# Variants of a minibinder against a PIN domain-containing protein

The starting design is a 77-residue helical minibinder that rests against its target, a PIN domain-containing protein, through helices 1, 2 and 4 and a loop.

Target sequence: MSAPRTGSTGVVFDESALLALGSGNSLASQFVSNTEHGPTRHVYVPALCLAAADGMRKGLAEHIGALPAVEIVELDLAAASTVGALLRDGVEWRLGHAVHLSRPTPDWPDGRHVLTVDPGLYADMPLVRTIRLPRQR

Starting design: SLNMTPAEMEELFILFLKYLEDRGVSYVETFAGPDGTGLEDDSSEEVLKRLAKGMMKNPPQYVPLVELFLPEVLAAQ

Structure prediction before any mutation:
Amino acid sequence: MSAPRTGSTGVVFDESALLALGSGNSLASQFVSNTEHGPTRHVYVPALCLAAADGMRKGLAEHIGALPAVEIVELDLAAASTVGALLRDGVEWRLGHAVHLSRPTPDWPDGRHVLTVDPGLYADMPLVRTIRLPRQR
Amino acid sequence: SLNMTPAEMEELFILFLKYLEDRGVSYVETFAGPDGTGLEDDSSEEVLKRLAKGMMKNPPQYVPLVELFLPEVLAAQ
């Protein structure tokens, strides 16, 4: 693999997007089922969001963890510190891990969008960019 | 982000919606907006054109989604 990746940004699935994926949301399924078009589309799953979603639906963590397009991002020391700071600022811990993963880093200078069914969850955080996952009828 | 004229961007949104519809993605109804009435009488092509026009009311809301699928959308040409 060459070291640099063209288009190294991806998308972060929050708890709501994980639940929608588990329920068969067709657009969410496209994110994980069509990874052959290069490295620019990666699905990042915050471990805290996955834990919360699995708590709502048994077996979801095992199912999602088996998907080739998915990278589960653990709560490491840096993430824990950031989520803790967000908790002190009133950001719920389930959201805080997704917010952390959305932020710019040296590897992803433009950050990553958060896929969510409810962009309103992030309304007080204008630097968090979201992609609305449409509800199916 | 994309450097496109509004007309080019609207055409790209149409291609994206066609790509998704061809793959069975049902989000089309979600983009009908508050006045989604009357879309039932329109041809499939007319529905996609109306949805693309709706997306053009706030392109930054949709461009990131389209960019994530751009290679696949263009390859479907």

Binder helix 4 covers a hydrophobic patch formed by target Val11, Phe31 and Ile131. Helix 1 and the following loop meet target Ser26, Leu27 and Gln30, while helix 2 lies along the target's C-terminal tail at Pro134 and Arg137. All structures and outcomes described here are computed predictions, not laboratory measurements. Each round mutates the template, the best design so far.

Round 1. L20V shortens a helix 1 leucine that rests on target Leu27. Once it is introduced, the design is predicted to bind far more weakly. No reliable pose emerges, possibly because valine cannot reach as far and suits a helix less well.

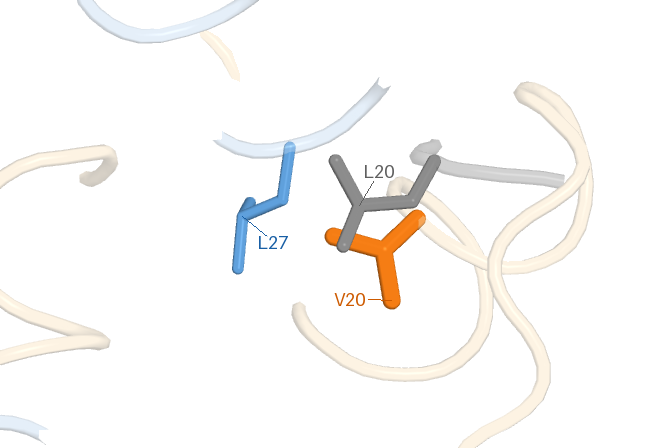
L20V beside target Leu27, with the old side chain in gray, the new one in orange and target residues in blue. These views use one predicted model apiece and draw its polar contacts as dashes; the text goes by what most predictions agree on, which may be fewer bonds.

Round 2. F31R replaces a helix 2 phenylalanine that has no consistent target contact. Predicted binding moves sharply downward, and the binder cannot be placed with confidence. Contacts do not explain this; the ring may support the binder's own fold.

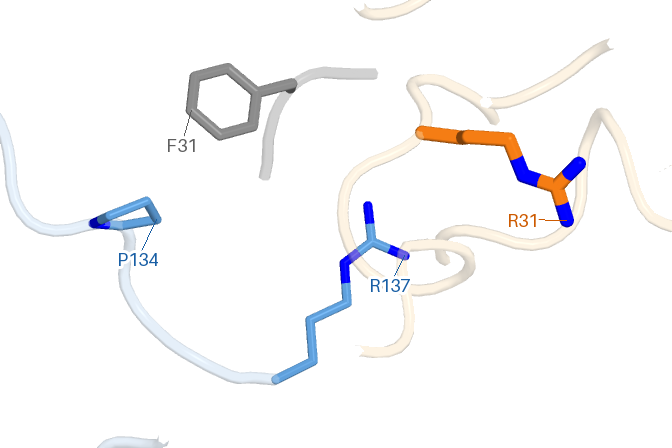
F31R overlaid on the template's pose, near target Pro134 and Arg137.

Round 3. L65F enlarges a helix 4 leucine lying against target Phe31 and Ile131. Here the mutation greatly lowers modelled binding. The pose becomes uncertain, suggesting that the ring does not fit the space leucine fills.

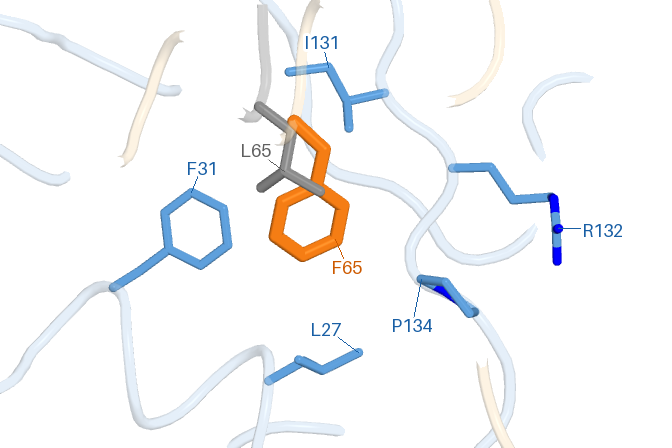
L65F among target Leu27, Phe31, Ile131, Arg132 and Pro134.

Round 4. T30K puts lysine in place of the helix 2 threonine touching target Pro134. The predicted consequence for complex formation is a loss. No dependable pose remains, and a charged side chain probably suits the nonpolar proline ring poorly.

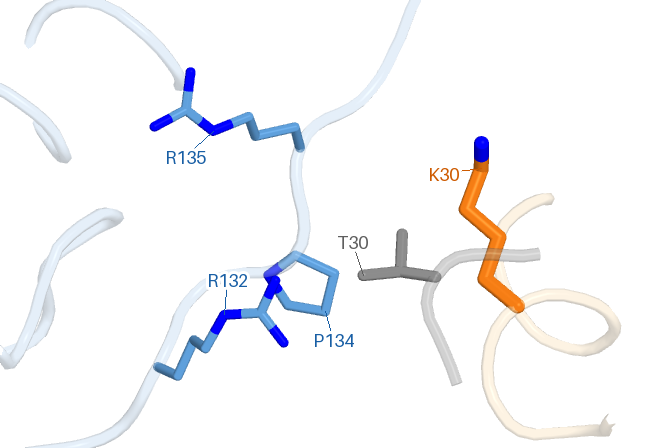
T30K near target Arg132, Pro134 and Arg135.

Round 5. L68F enlarges the helix 4 leucine that contacts target Val11 and Phe31. Placed in the template, it shifts predicted binding very favorably and is carried forward. The ring keeps both partners and adds target Thr9, Arg41 and Ile131, apparently filling space that leucine leaves open. Elsewhere, binder Tyr19 and Gln61 gain hydrogen bonds to target Gln30 and Arg132, respectively, while binder Glu29 and Pro64 lose their packing against target Arg137 and His113.

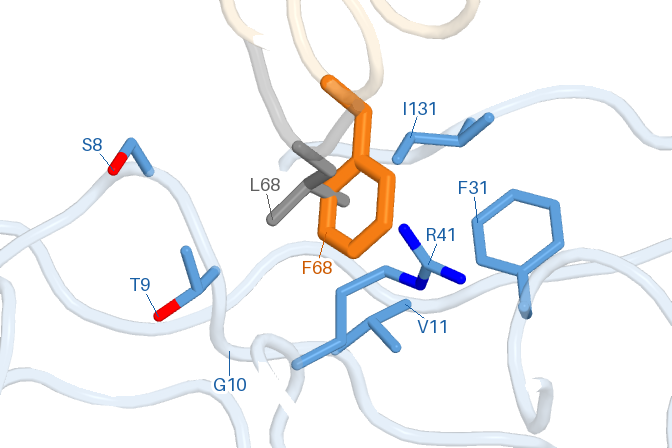
L68F with target Thr9, Val11, Phe31, Arg41 and Ile131.

Round 6. E29N+G36D changes a helix 2 glutamate that grazes target Arg137 and a loop glycine with no lasting contact. With both introduced, the design is predicted to bind more tightly and becomes the template. Binder Asn29 forms a backbone-to-backbone hydrogen bond with target Arg137, while binder Asp36 finds no steady partner. Binder Tyr62 gains packing and a hydrogen bond with target Arg132, and binder Arg23 loses its bond to target Gln30. A better hold on the tail may be responsible, but neither mutation can be credited alone.

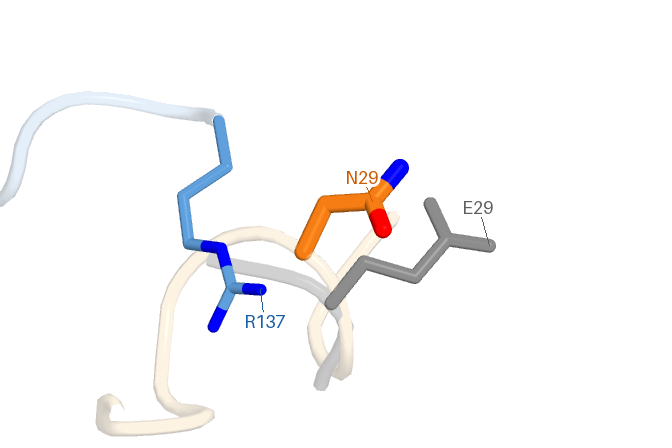
E29N beside target Arg137.

Round 7. Q61D alters a helix 4 glutamine that leans on target Arg132 and hydrogen-bonds to it. Computed binding moves neither clearly up nor down, so the template stands. The aspartate still touches that arginine and makes a backbone hydrogen bond; its charge seems to add little.

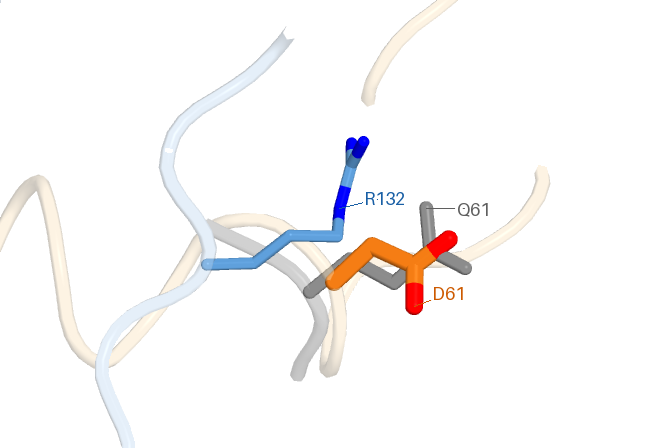
Q61D beside target Arg132.

Round 8. F69V removes a helix 4 ring nestled against target Gln30, Phe31 and Arg41. This lowers predicted binding severely and leaves no trustworthy pose. Valine is probably too small to span that surface.

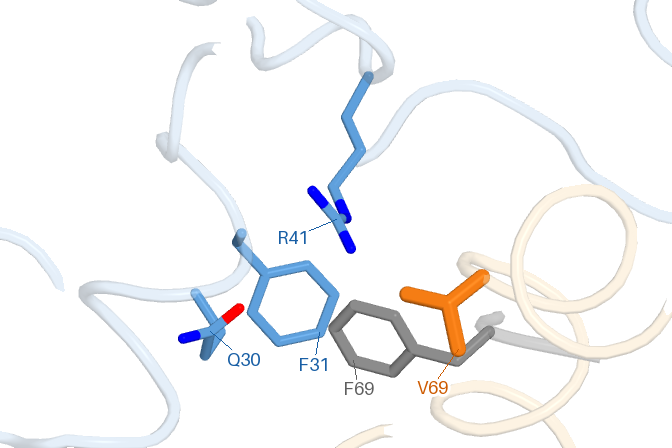
F69V with target Gln30, Phe31 and Arg41.

Round 9. R23S+A75H changes helices 1 and 4. Binder Arg23 touches target Gln30, hydrogen-bonds to the backbone of target Asn34 and sits near the like-charged target Arg41; binder Ala75 skims target His37. The pair leaves modelled binding about where it was and is not kept. The serine only brushes target Gln30, while the histidine packs against and hydrogen-bonds to target His37. Gains and losses may cancel.

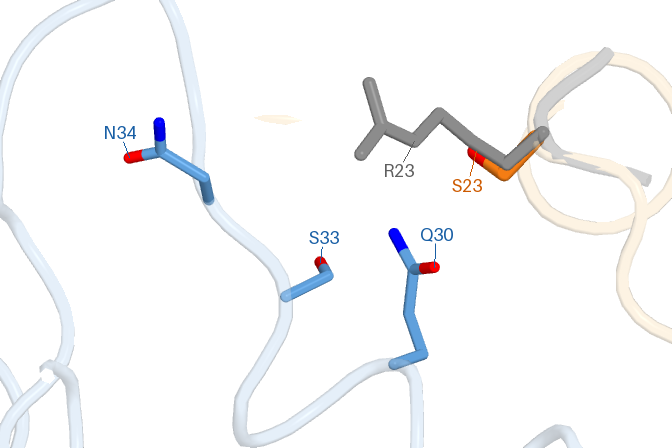
R23S near target Gln30, Ser33 and Asn34.

Round 10. L65I reshapes the binder leucine that now contacts target Leu27, Phe31, Ile131 and Pro134. The computed result is a loss of binding. Isoleucine keeps all but the proline, and binder Gln61 and Tyr62 lose their hydrogen bonds to target Arg132, the tyrosine its packing too. Taken with L65F, this suggests that the site favors leucine's particular shape.

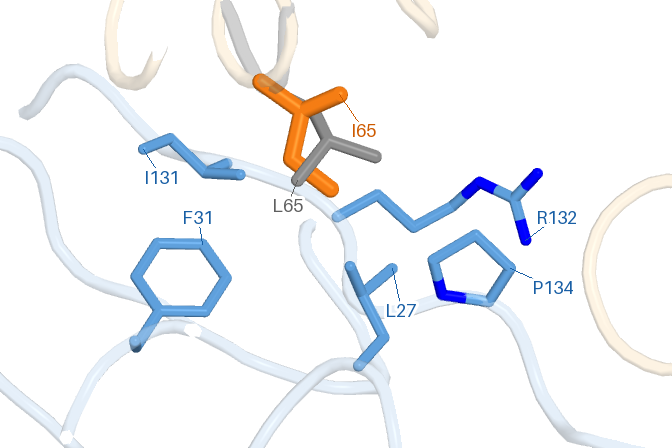
L65I among target Leu27, Phe31, Ile131, Arg132 and Pro134.

Round 11. P64E replaces a helix 4 proline resting on target Ile131. Once mutated, the design is predicted to bind about as tightly as before, and the template stays. Glutamate reaches target His113 as well as Ile131, but binder Gln61 and Tyr62 again lose the same interactions with target Arg132, perhaps offsetting the added contact.

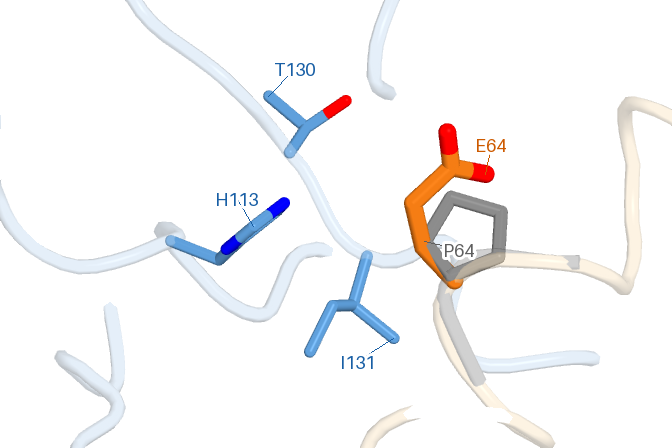
P64E with target His113, Thr130 and Ile131.

Round 12. A32D changes a binder loop alanine that makes a backbone hydrogen bond with target Arg137. Relative to the template, predicted binding moves downward. Aspartate instead forms a salt bridge with target Arg132, against which binder Tyr62 stops packing. The charge pair apparently fails to repay what it displaces.

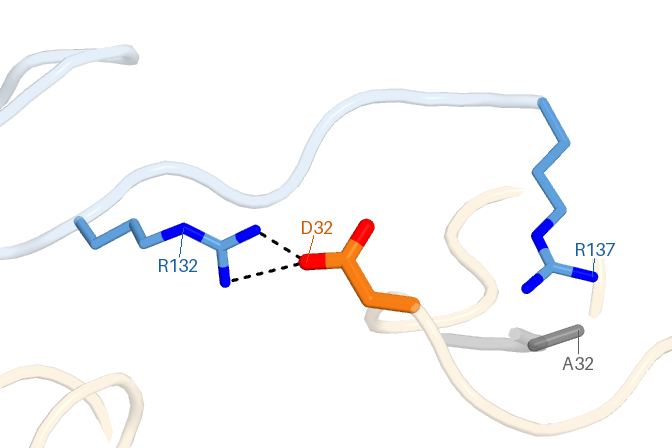
A32D near target Arg132 and Arg137, with the template binder overlaid on the variant's pose.

Round 13. E72L replaces the helix 4 glutamate that forms a salt bridge with target Arg41. Here the mutation lowers expected binding. Leucine touches target Thr40 instead, and the links from binder Tyr19 to target Gln30 and from binder Tyr62 to target Arg132 disappear. Losing the charge pair is a likely cause.

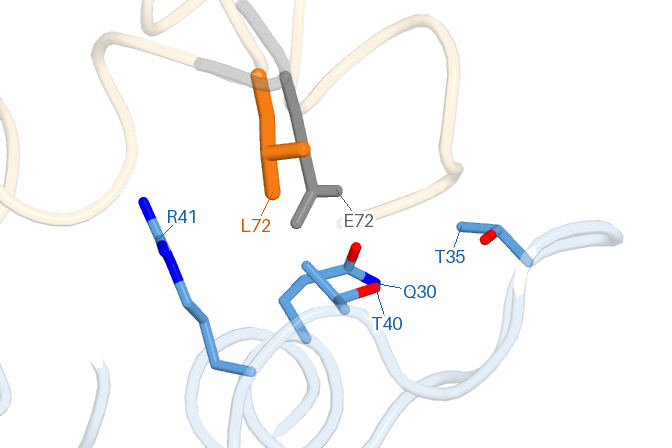
E72L with target Gln30, Thr35, Thr40 and Arg41.

Round 14. T30D makes the binder threonine next to target Pro134 acidic. The predicted consequence for the complex is a large loss. Aspartate only skims target Asn25, Ser26, Leu27, Pro134 and Arg135, and binder Tyr19, Asn29 and Tyr62 lose hydrogen bonds to the target. Since lysine also fares poorly, the site seems to prefer a small, neutral residue.

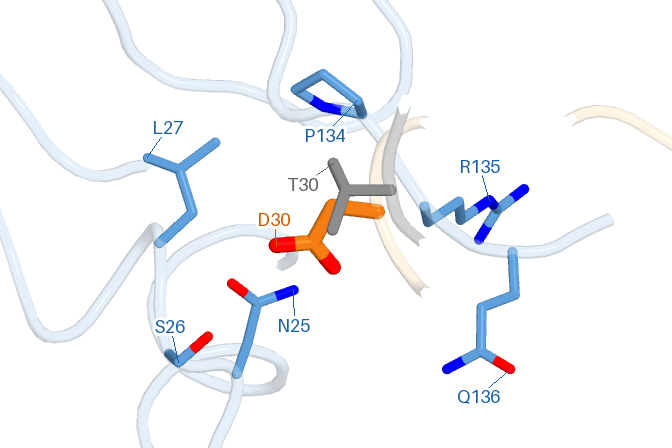
T30D with target Asn25, Ser26, Leu27, Pro134 and Arg135.

Round 15. Y62W+F69S alters two binder aromatics: Tyr62, which contacts and hydrogen-bonds to target Arg132, and Phe69, which lies on target Gln30, Phe31 and Arg41. Together the mutations shift predicted binding very unfavorably, and no convincing pose is found. Given F69V, losing the phenylalanine could suffice, though the tryptophan's effect is not isolated.

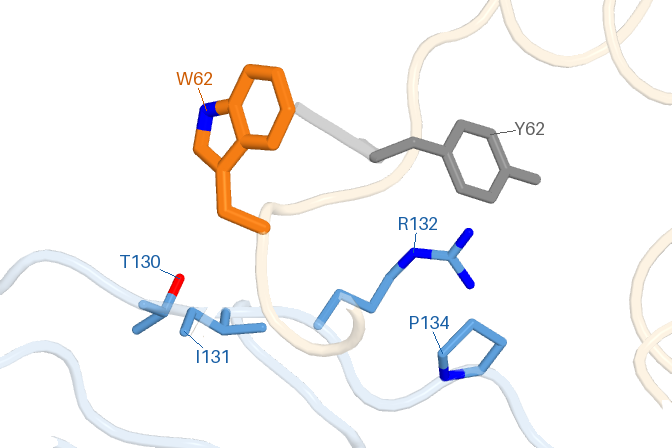
Y62W overlaid on the template's pose, near target Thr130, Ile131, Arg132 and Pro134.

Round 16. S26D changes a binder loop serine that shares a backbone hydrogen bond with the target's own Ser26. With aspartate there, the design is predicted to bind more tightly and becomes the template. The bond persists, and binder Ala32 now packs against target Arg137. The aspartate's contacts do not explain the gain; it may stabilize the start of helix 2 or complement the arginine-rich target tail.

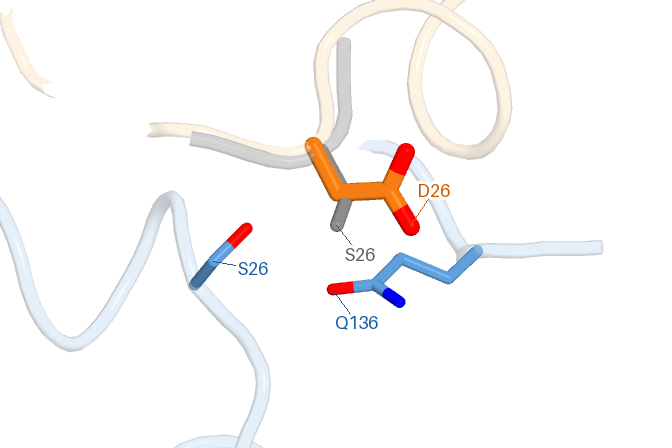
S26D with target Ser26 and Gln136.

Round 17. E67A trims a helix 4 glutamate with no stable target contact. Modelled binding hardly moves, and the mutation is not retained. Alanine also lacks a partner, so the position probably matters little to the interface, although binder Arg23 no longer sits close to target Arg41.

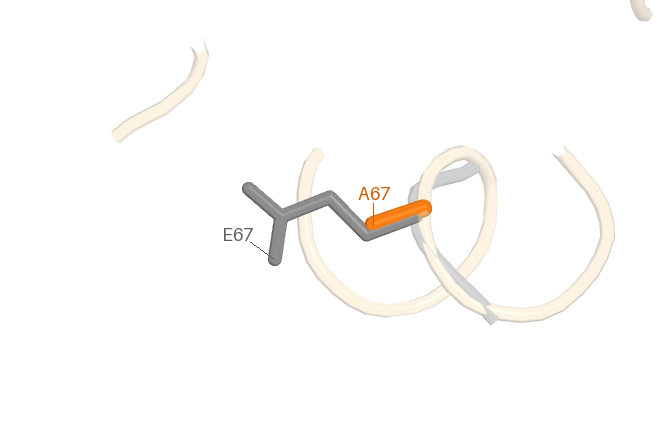
E67A, with no target residue near enough to be drawn.

The best design is the round 16 variant, S26D+E29N+G36D+L68F, which has a confidently modelled interface and is predicted to bind far better than the start.

Final design: SLNMTPAEMEELFILFLKYLEDRGVDYVNTFAGPDDTGLEDDSSEEVLKRLAKGMMKNPPQYVPLVEFFLPEVLAAQ

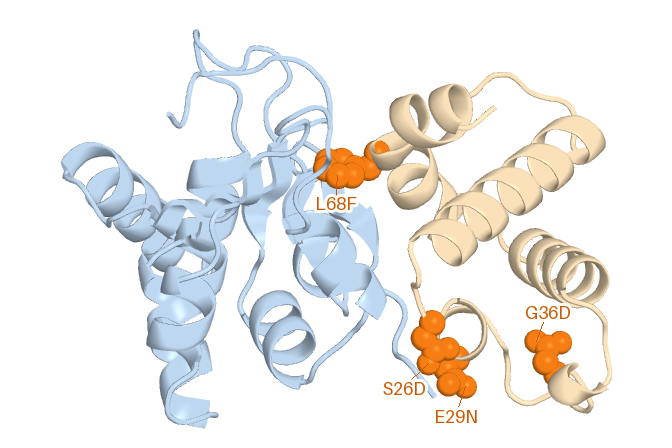
The final complex, with the target in pale blue, the binder in pale orange and side chains that differ from the start as orange spheres.

Against this target, the predictions favor a closely fitted hydrophobic face on binder helix 4: leucine at 65 and phenylalanines at 68 and 69, gathered around target Phe31, with glutamate at 72 pairing with target Arg41. They also favor binder Leu20 against target Leu27, a small neutral residue such as binder Thr30 against target Pro134, and binder Phe31, which touches that proline in the final complex. Binder Asp26 is preferred, as is the combination of Asn29 and Asp36, which comes with a backbone hydrogen bond to target Arg137.

Binder positions 61, 64 and 67, and 23 and 75 together, tolerate the mutations tried. The predictions argue against shrinking binder residues 20 or 69, reshaping 65, placing either charge at 30, arginine at 31 or aspartate at 32, and trading the acid at 72 for a hydrophobic side chain.